Target, a SinR family protein: MTSYLISCNLKNKDKNYESLYGKIKESSYDNAWWHYLDSTWIIKSDLSLSEITSNLTSTIDKNDCLLVIEVKNTYNGWLPKDAWDYLRDRIFS

Starting antibody Fv, with VH and VL each numbered sequentially: VH: EVQLVESGGGLVKPGGSLKLSCAASGFTFSDFSMSWVRQTPEKRLEWVATIRSVRLRTSYPDSVKGRFTISRDNAKNTLYLQMSSLRSEDTAMYYCARSFFGLGYWGQGTLVTVSS VL: DIEMTQSHKFMSTSVGDRVSITCKASQDIYYALAWYQQKPGQSPKLLLYSTNKRNTGVPDRFTGSGSGTDFTFTISSVNAEDLAVYYCQQDLKYPYTFGGGTKVEIK

Predicted structure:
Amino acid sequence: MTSYLISCNLKNKDKNYESLYGKIKESSYDNAWWHYLDSTWIIKSDLSLSEITSNLTSTIDKNDCLLVIEVKNTYNGWLPKDAWDYLRDRIFS
Amino acid sequence: EVQLVESGGGLVKPGGSLKLSCAASGFTFSDFSMSWVRQTPEKRLEWVATIRSVRLRTSYPDSVKGRFTISRDNAKNTLYLQMSSLRSEDTAMYYCARSFFGLGYWGQGTLVTVSS
Amino acid sequence: DIEMTQSHKFMSTSVGDRVSITCKASQDIYYALAWYQQKPGQSPKLLLYSTNKRNTGVPDRFTGSGSGTDFTFTISSVNAEDLAVYYCQQDLKYPYTFGGGTKVEIK
């Protein structure tokens, strides 16, 4: 299993981006997707970086920005307790 | 507007088979997971199957695993549920639903009655 | 499997009252809870997802709260059209499971 951070800057304010958010969720293993920051998801996945990227970029406009980066079980920050528990129990378990 | 229309329900004897269809429109069908959810005569809701948009992976509860097969035809915007070895406890209204955050869109349902 | 429990099958109320429905999970489901409304003769309708997020077109009188194992669905001021059965559902992991439903009756 590999964990990925997905960050995006979505330019079209009239678009709801349902397909993008759906594909992020669908790229996760066992429905393990973390979304406690507005523009950031973290997923556990058995898909390669290139497959995830291909699935996601098919759902955005040419002016949108999307980053997918592999992440490790090393993190810190300022988040609600639920957000930390989800990382431990679902993403990096 | 998102529309889901189920069909193929009916009366079938125990041990029989039936194939349900769900015609989808108003969204990019191939981008979303799709699910079947049934409602028993006692009004309980039971998840029956999900097929993902990614790698077309399928998931089932133990109660139907090995007997039911969910599939999709993205070219026809159609979701299917092949049911076999039907039992009386499979009697329910079967709903097609789009999976997103929650089951955001549901069809009207198609009734399956398993009775001798 | 994650068992979802709605301890009250029926709740009787009047137009304008506040109604709260509880839902308990047999294990931690974080925020992964949805609420559905089913009016007589209709399909279920998603009201809330991820505990407290309203689905498109859902009035703001419908709110959700809780986390972990204890969740509450609230109608702040009941309307006559809110006569329905309300179901909770976890979507943390397969098999997805629903609560038994709570019927809200309007006097």

All structures and binding effects described here are model predictions, not experimental findings.

## Trial 1: VH position 55

VH p.Arg55His is computed to be unfavorable, so the starting design remains the template. In CDR-H2, arginine rests against target Leu47 and forms a salt bridge with target Glu51. Histidine, shorter and mostly uncharged, keeps only the packing. The missing bridge probably outweighs new contacts elsewhere, including one between VH Asp31 and target Lys23.

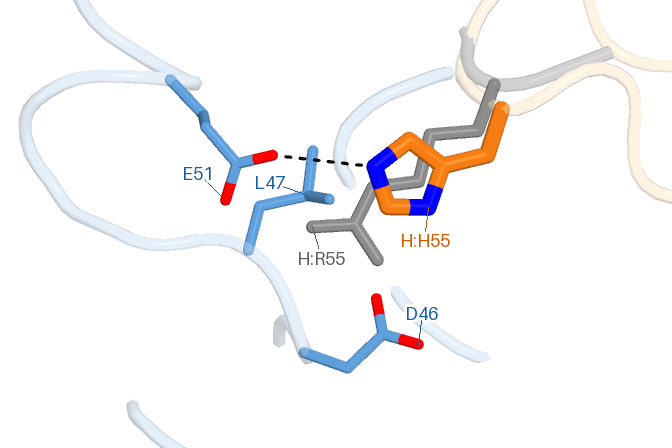
VH p.Arg55His, with the old side chain in gray, the new one in orange, and target Asp46, Leu47 and Glu51 in blue. The close-ups each come from a single predicted structure, whose polar contacts are dashed; the discussion ignores those that don't recur across predictions.

## Trial 2: VH position 33

VH p.Ser33Ala, in CDR-H1, is computed to be favorable and enters the template. Serine hydrogen-bonds to target Glu26, whereas alanine packs against it and bonds through its backbone. VH Ser53 and the VH Val54 backbone also gain bonds to this glutamate, and the VH Phe100 backbone gains one to target Lys25. The small methyl group may let the loops settle around the target helix.

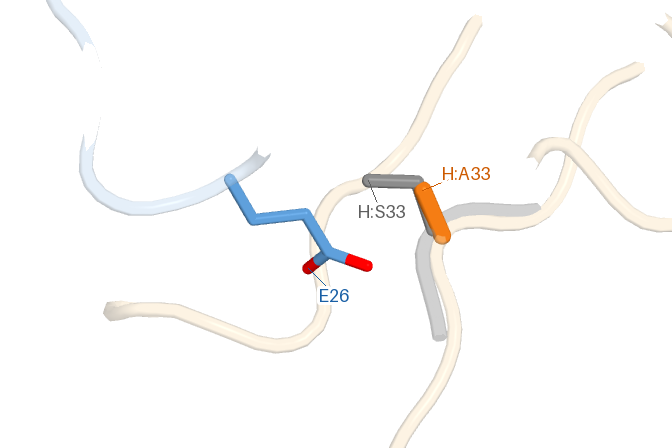
VH p.Ser33Ala beside target Glu26.

## Trial 3: VH position 31

The effect of VH p.Asp31Tyr is computed to be unfavorable, and the template stands. Aspartate hydrogen-bonds to target Ser19 and lies against target Lys23. Tyrosine still touches the serine but gives up both interactions, bonding instead to the backbone of target Ser58. A small acid seems better matched to a neighboring hydroxyl and amine.

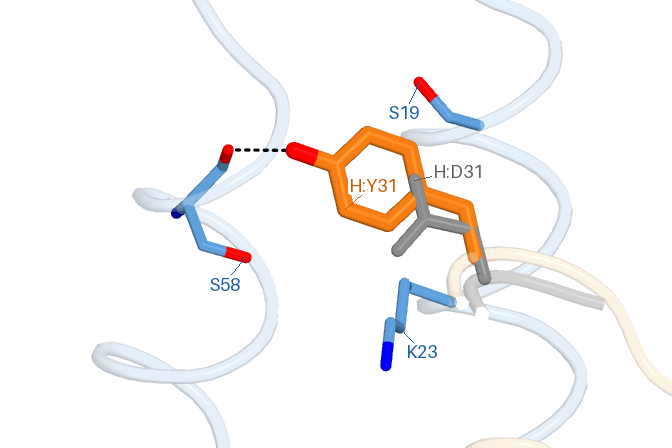
VH p.Asp31Tyr with target Ser19, Lys23 and Ser58.

## Trial 4: VL position 30

In CDR-L1, VL p.Tyr30Phe is computed to be neutral and is not adopted. Both rings lie along target Asp85, Tyr86, Asp89 and Arg90. Only the hydroxyl's bond to target Asp89 disappears, suggesting that it contributes little.

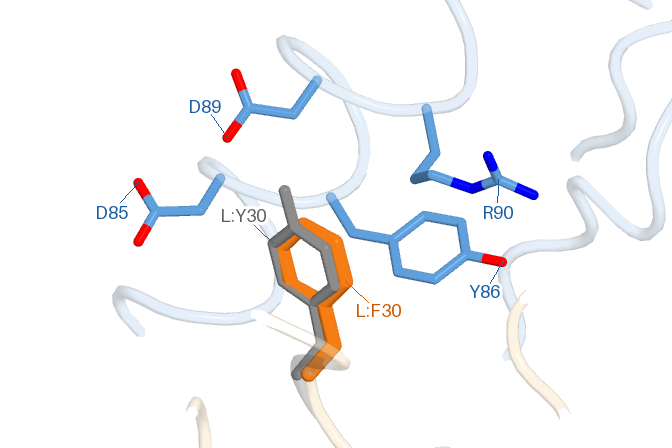
VL p.Tyr30Phe against target Asp85, Tyr86, Asp89 and Arg90.

## Trial 5: VH position 33

VH p.Ala33Asp is computed to be strongly unfavorable, so alanine stays. Aspartate retains alanine's contacts and adds a salt bridge to target Lys25, but brings negative charge close to target Glu26. Backbone hydrogen bonds from VH Val54 and VH Phe100 are lost. Repulsion between the carboxylates plausibly costs more than the bridge returns.

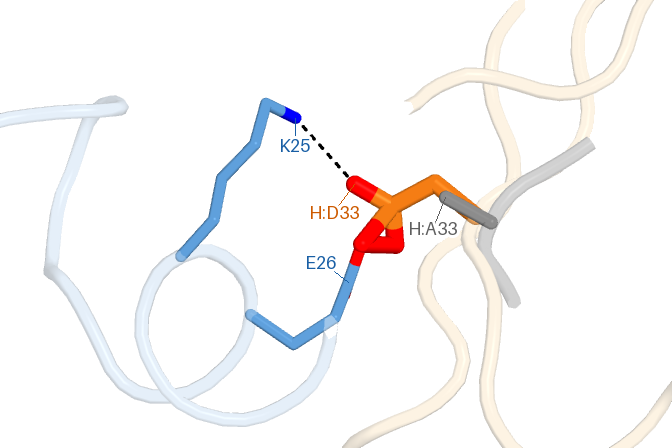
VH p.Ala33Asp near target Lys25 and Glu26.

## Trial 6: VH positions 31 and 100

Together, VH p.Asp31Lys and VH p.Phe100His are computed to be strongly unfavorable, and neither is kept. Lysine leaves target Ser19 and Lys23 for the backbone of target Ser58. In CDR-H3, histidine gains a hydrogen bond to target Glu26 but loses phenylalanine's packing with target Tyr21. Charge reversal near a lysine, reduced nonpolar contact or both could be responsible.

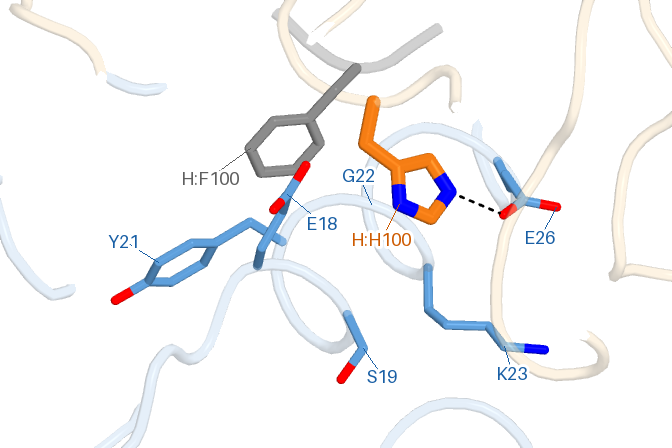
VH p.Phe100His with target Glu18, Ser19, Tyr21, Gly22, Lys23 and Glu26.

## Trial 7: VH positions 33 and 53

Pairing VH p.Ala33Ile with VH p.Ser53Gly is computed to be highly unfavorable, leaving the template unchanged. Isoleucine touches target Lys25 and Glu26 but lacks alanine's backbone bond to the latter. Glycine removes the serine's side-chain bonds to target Lys23 and Glu26. Both mutations thin the same hydrogen-bond network, a likely cause of the decline, though their shares cannot be separated.

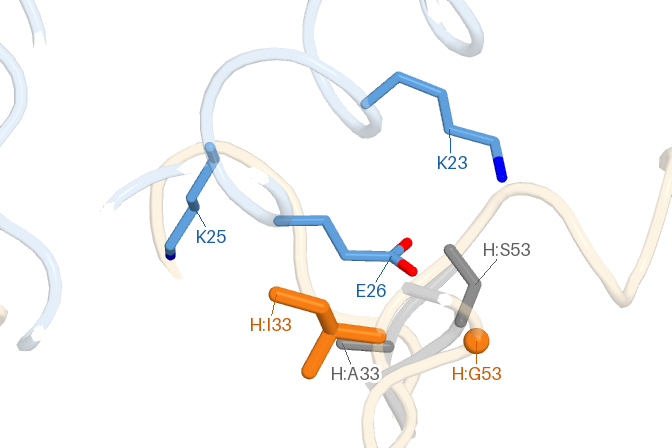
VH p.Ser53Gly and VH p.Ala33Ile around target Lys23, Lys25 and Glu26.

## Trial 8: VH positions 53 and 101

VH p.Ser53Arg with VH p.Phe101Asp is computed to be strongly unfavorable and is discarded. Arginine forms a salt bridge with target Glu26, and aspartate forms another with target Lys25. However, phenylalanine's contacts with target Tyr21, Trp33 and Trp41 vanish, as does the backbone bond from VH Ala33. New ion pairs may be poor compensation for uncovering an aromatic patch, although neither mutation is tested alone.

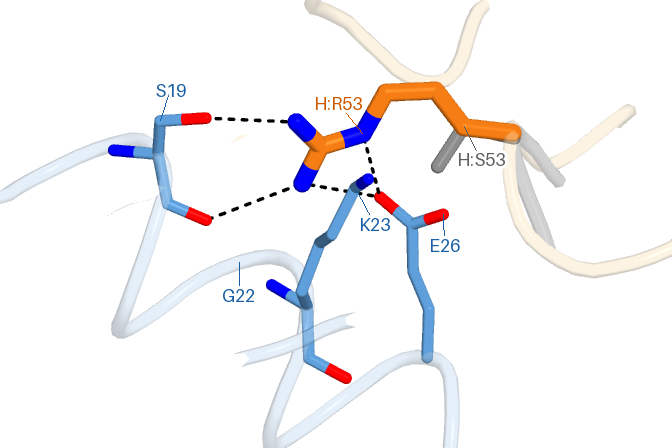
VH p.Ser53Arg with target Ser19, Gly22, Lys23 and Glu26.

## Trial 9: VL positions 30 and 93

Combining VL p.Tyr30Phe and VL p.Lys93Pro is computed to make little difference, and the template stands. Phenylalanine loses contact with target Asp89, while proline replaces a CDR-L3 lysine that only grazes the target. Elsewhere, VL Asp91 gains a salt bridge to target Lys25 and VL Tyr31 loses a hydrogen bond, changes that may offset each other.

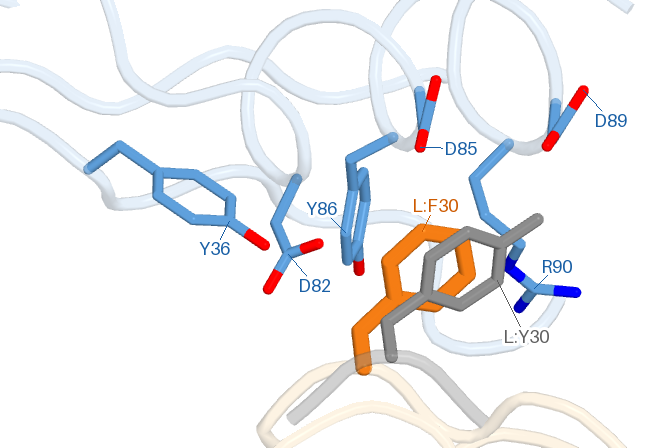
VL p.Tyr30Phe among target Tyr36, Asp82, Asp85, Tyr86, Asp89 and Arg90.

## Trial 10: VH positions 54 and 100

Together, VH p.Val54Ile and VH p.Phe100Leu are computed to be favorable, and both join the template. Isoleucine preserves valine's contacts with target Glu26 and, one carbon larger, also reaches target Lys23 and Asn55. Leucine gives up target Gly22 but still meets target Glu18 and Tyr21, while neighboring VH Phe101 gains packing with target Lys25. A closer nonpolar fit is a reasonable explanation, with the credit belonging to the pair.

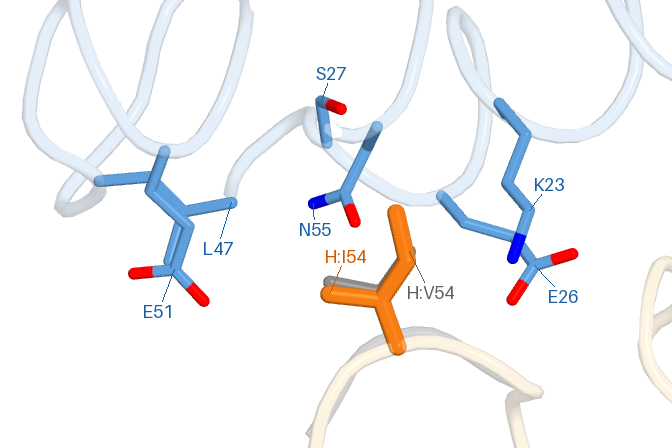
VH p.Val54Ile with target Lys23, Glu26, Ser27, Leu47, Glu51 and Asn55.

## Trial 11: VL position 92

VL p.Leu92Asn is computed to be neutral, so leucine stays. The backbone bond to target Arg90 persists, while packing against that arginine gives way to a side-chain hydrogen bond, apparently an even exchange.

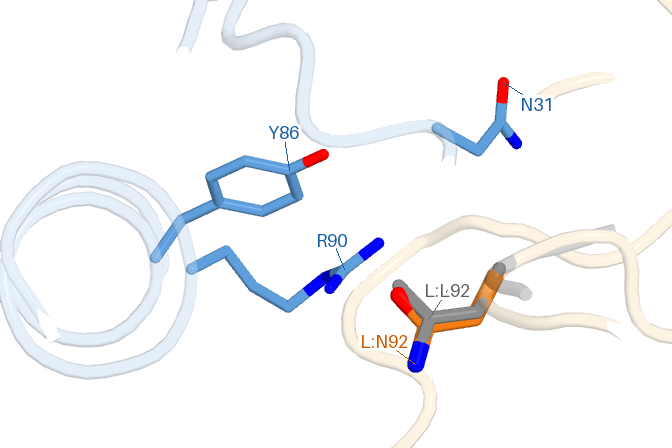
VL p.Leu92Asn near target Asn31, Tyr86 and Arg90.

## Trial 12: VL position 93

For VL p.Lys93Val, the computed effect is negligible, and the template keeps lysine. Either residue merely brushes target Asp30 and Arg90, consistent with a peripheral position where charge matters little.

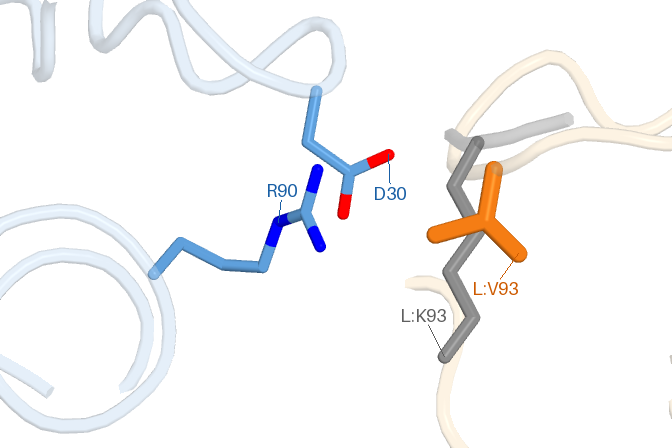
VL p.Lys93Val beside target Asp30 and Arg90.

## Trial 13: VL position 30

VL p.Tyr30Arg is computed to be unfavorable and is set aside. Arginine forms a salt bridge with target Asp89 but forfeits the ring's packing along that helix. Adjacent VL Tyr31 also loses its contacts with target Trp33 and Tyr36. Since phenylalanine is tolerated here, the aromatic surface appears to be what counts.

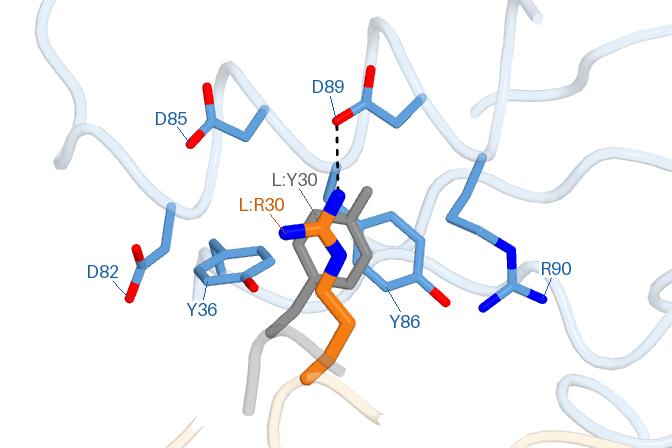
VL p.Tyr30Arg among target Tyr36, Asp82, Asp85, Tyr86, Asp89 and Arg90.

## Trial 14: VH position 52

The CDR-H2 mutation VH p.Arg52Gln is computed to be neutral and is not carried forward. Glutamine still rests on target Glu26 but lacks arginine's hydrogen bonds to the backbone of target Glu26 and Ser28. The contacts do not explain why this loss is tolerated.

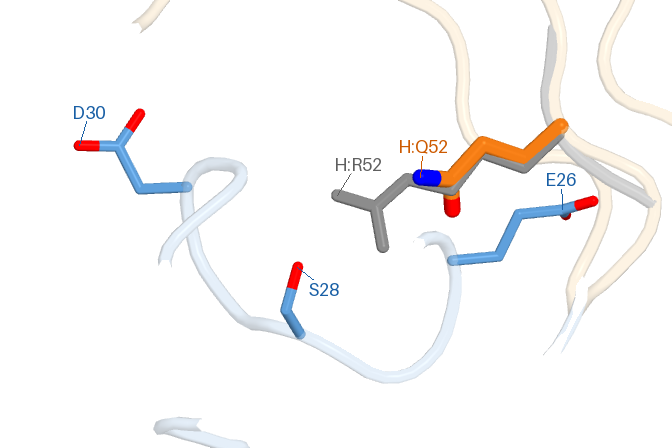
VH p.Arg52Gln with target Glu26, Ser28 and Asp30.

## Trial 15: VH position 55 and VL position 93

VH p.Arg55Gly plus VL p.Lys93Ile is computed to be highly unfavorable, and the template is retained. Glycine loses both the salt bridge to target Glu51 and the packing with target Leu47, while isoleucine, like lysine, scarcely meets the target. Earlier trials at these positions point to the lost arginine as the likelier cause, without proving it.

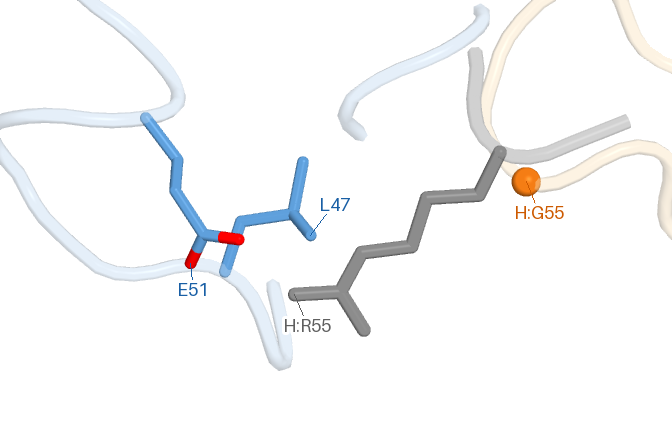
VH p.Arg55Gly near target Leu47 and Glu51.

## Trial 16: VH positions 30 and 54

The combination of VH p.Ser30Tyr and VH p.Ile54Ala is computed to be strongly unfavorable and is dropped. Tyrosine engages target Lys23, which serine hardly reaches. Alanine, however, surrenders isoleucine's packing and backbone bond, and VH Ser53 loses hydrogen bonds to target Lys23 and Glu26. Bulk at VH position 54 may brace this loop, though the tyrosine could also contribute to the decline.

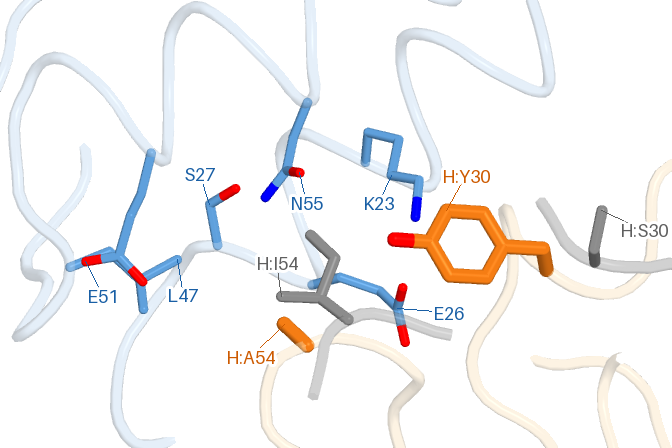
VH p.Ile54Ala and VH p.Ser30Tyr with target Lys23, Glu26, Ser27, Leu47, Glu51 and Asn55.

## Trial 17: VH position 32 and VL position 31

Jointly, VH p.Phe32Tyr and VL p.Tyr31Ala are computed to be neutral, and neither is adopted. The new VH tyrosine stays against target Glu18 and trades packing with target Ser19 for a bond to its backbone. The VL alanine loses all steady contact, including that with target Trp33, His35 and Tyr36. Either those contacts matter little or the VH mutation compensates.

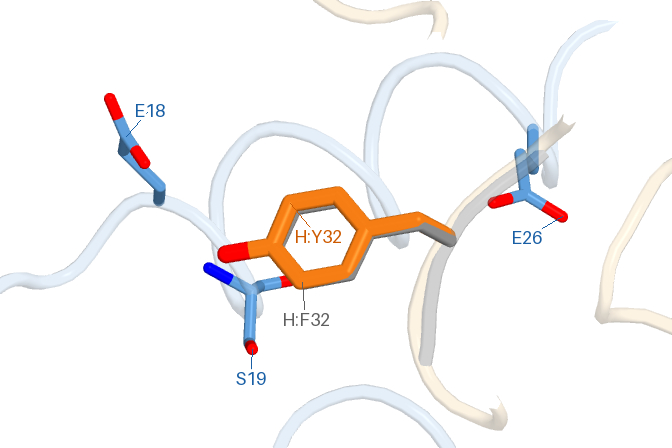
VH p.Phe32Tyr with target Glu18, Ser19 and Glu26.

## The resulting design

The best design carries VH p.Ser33Ala, p.Val54Ile and p.Phe100Leu. It is computed to be far more favorable than the start, and its interface is predicted with confidence.

Final sequence: VH: EVQLVESGGGLVKPGGSLKLSCAASGFTFSDFAMSWVRQTPEKRLEWVATIRSIRLRTSYPDSVKGRFTISRDNAKNTLYLQMSSLRSEDTAMYYCARSLFGLGYWGQGTLVTVSS VL: DIEMTQSHKFMSTSVGDRVSITCKASQDIYYALAWYQQKPGQSPKLLLYSTNKRNTGVPDRFTGSGSGTDFTFTISSVNAEDLAVYYCQQDLKYPYTFGGGTKVEIK

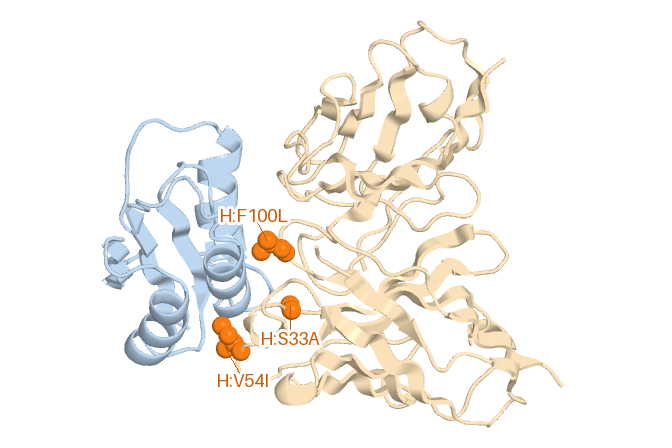
The whole final complex, with the target in pale blue, the binder in pale orange and side chains that differ from the start as orange spheres.

## What the predictions favor

The predictions favor a close, hydrogen-bonded fit around target Glu26, with alanine at VH 33 and, judging from paired mutations, serine at VH 53 and a branched nonpolar residue such as isoleucine at VH 54. Paired trials likewise support hydrophobic residues at VH 100 and 101, where leucine and phenylalanine together cover target Tyr21, Trp33 and Trp41.

Around this center, the preferred residues are aspartate at VH 31 beside target Ser19 and Lys23, arginine at VH 55 opposite target Glu51, and an aromatic ring at VL 30 against target Asp85 and Tyr86. VH 52, VL 92 and VL 93 tolerate some variation.

The predictions argue against placing an acid at VH 33, stripping side chains from VH 53 to 55, or exchanging aromatic packing for a salt bridge.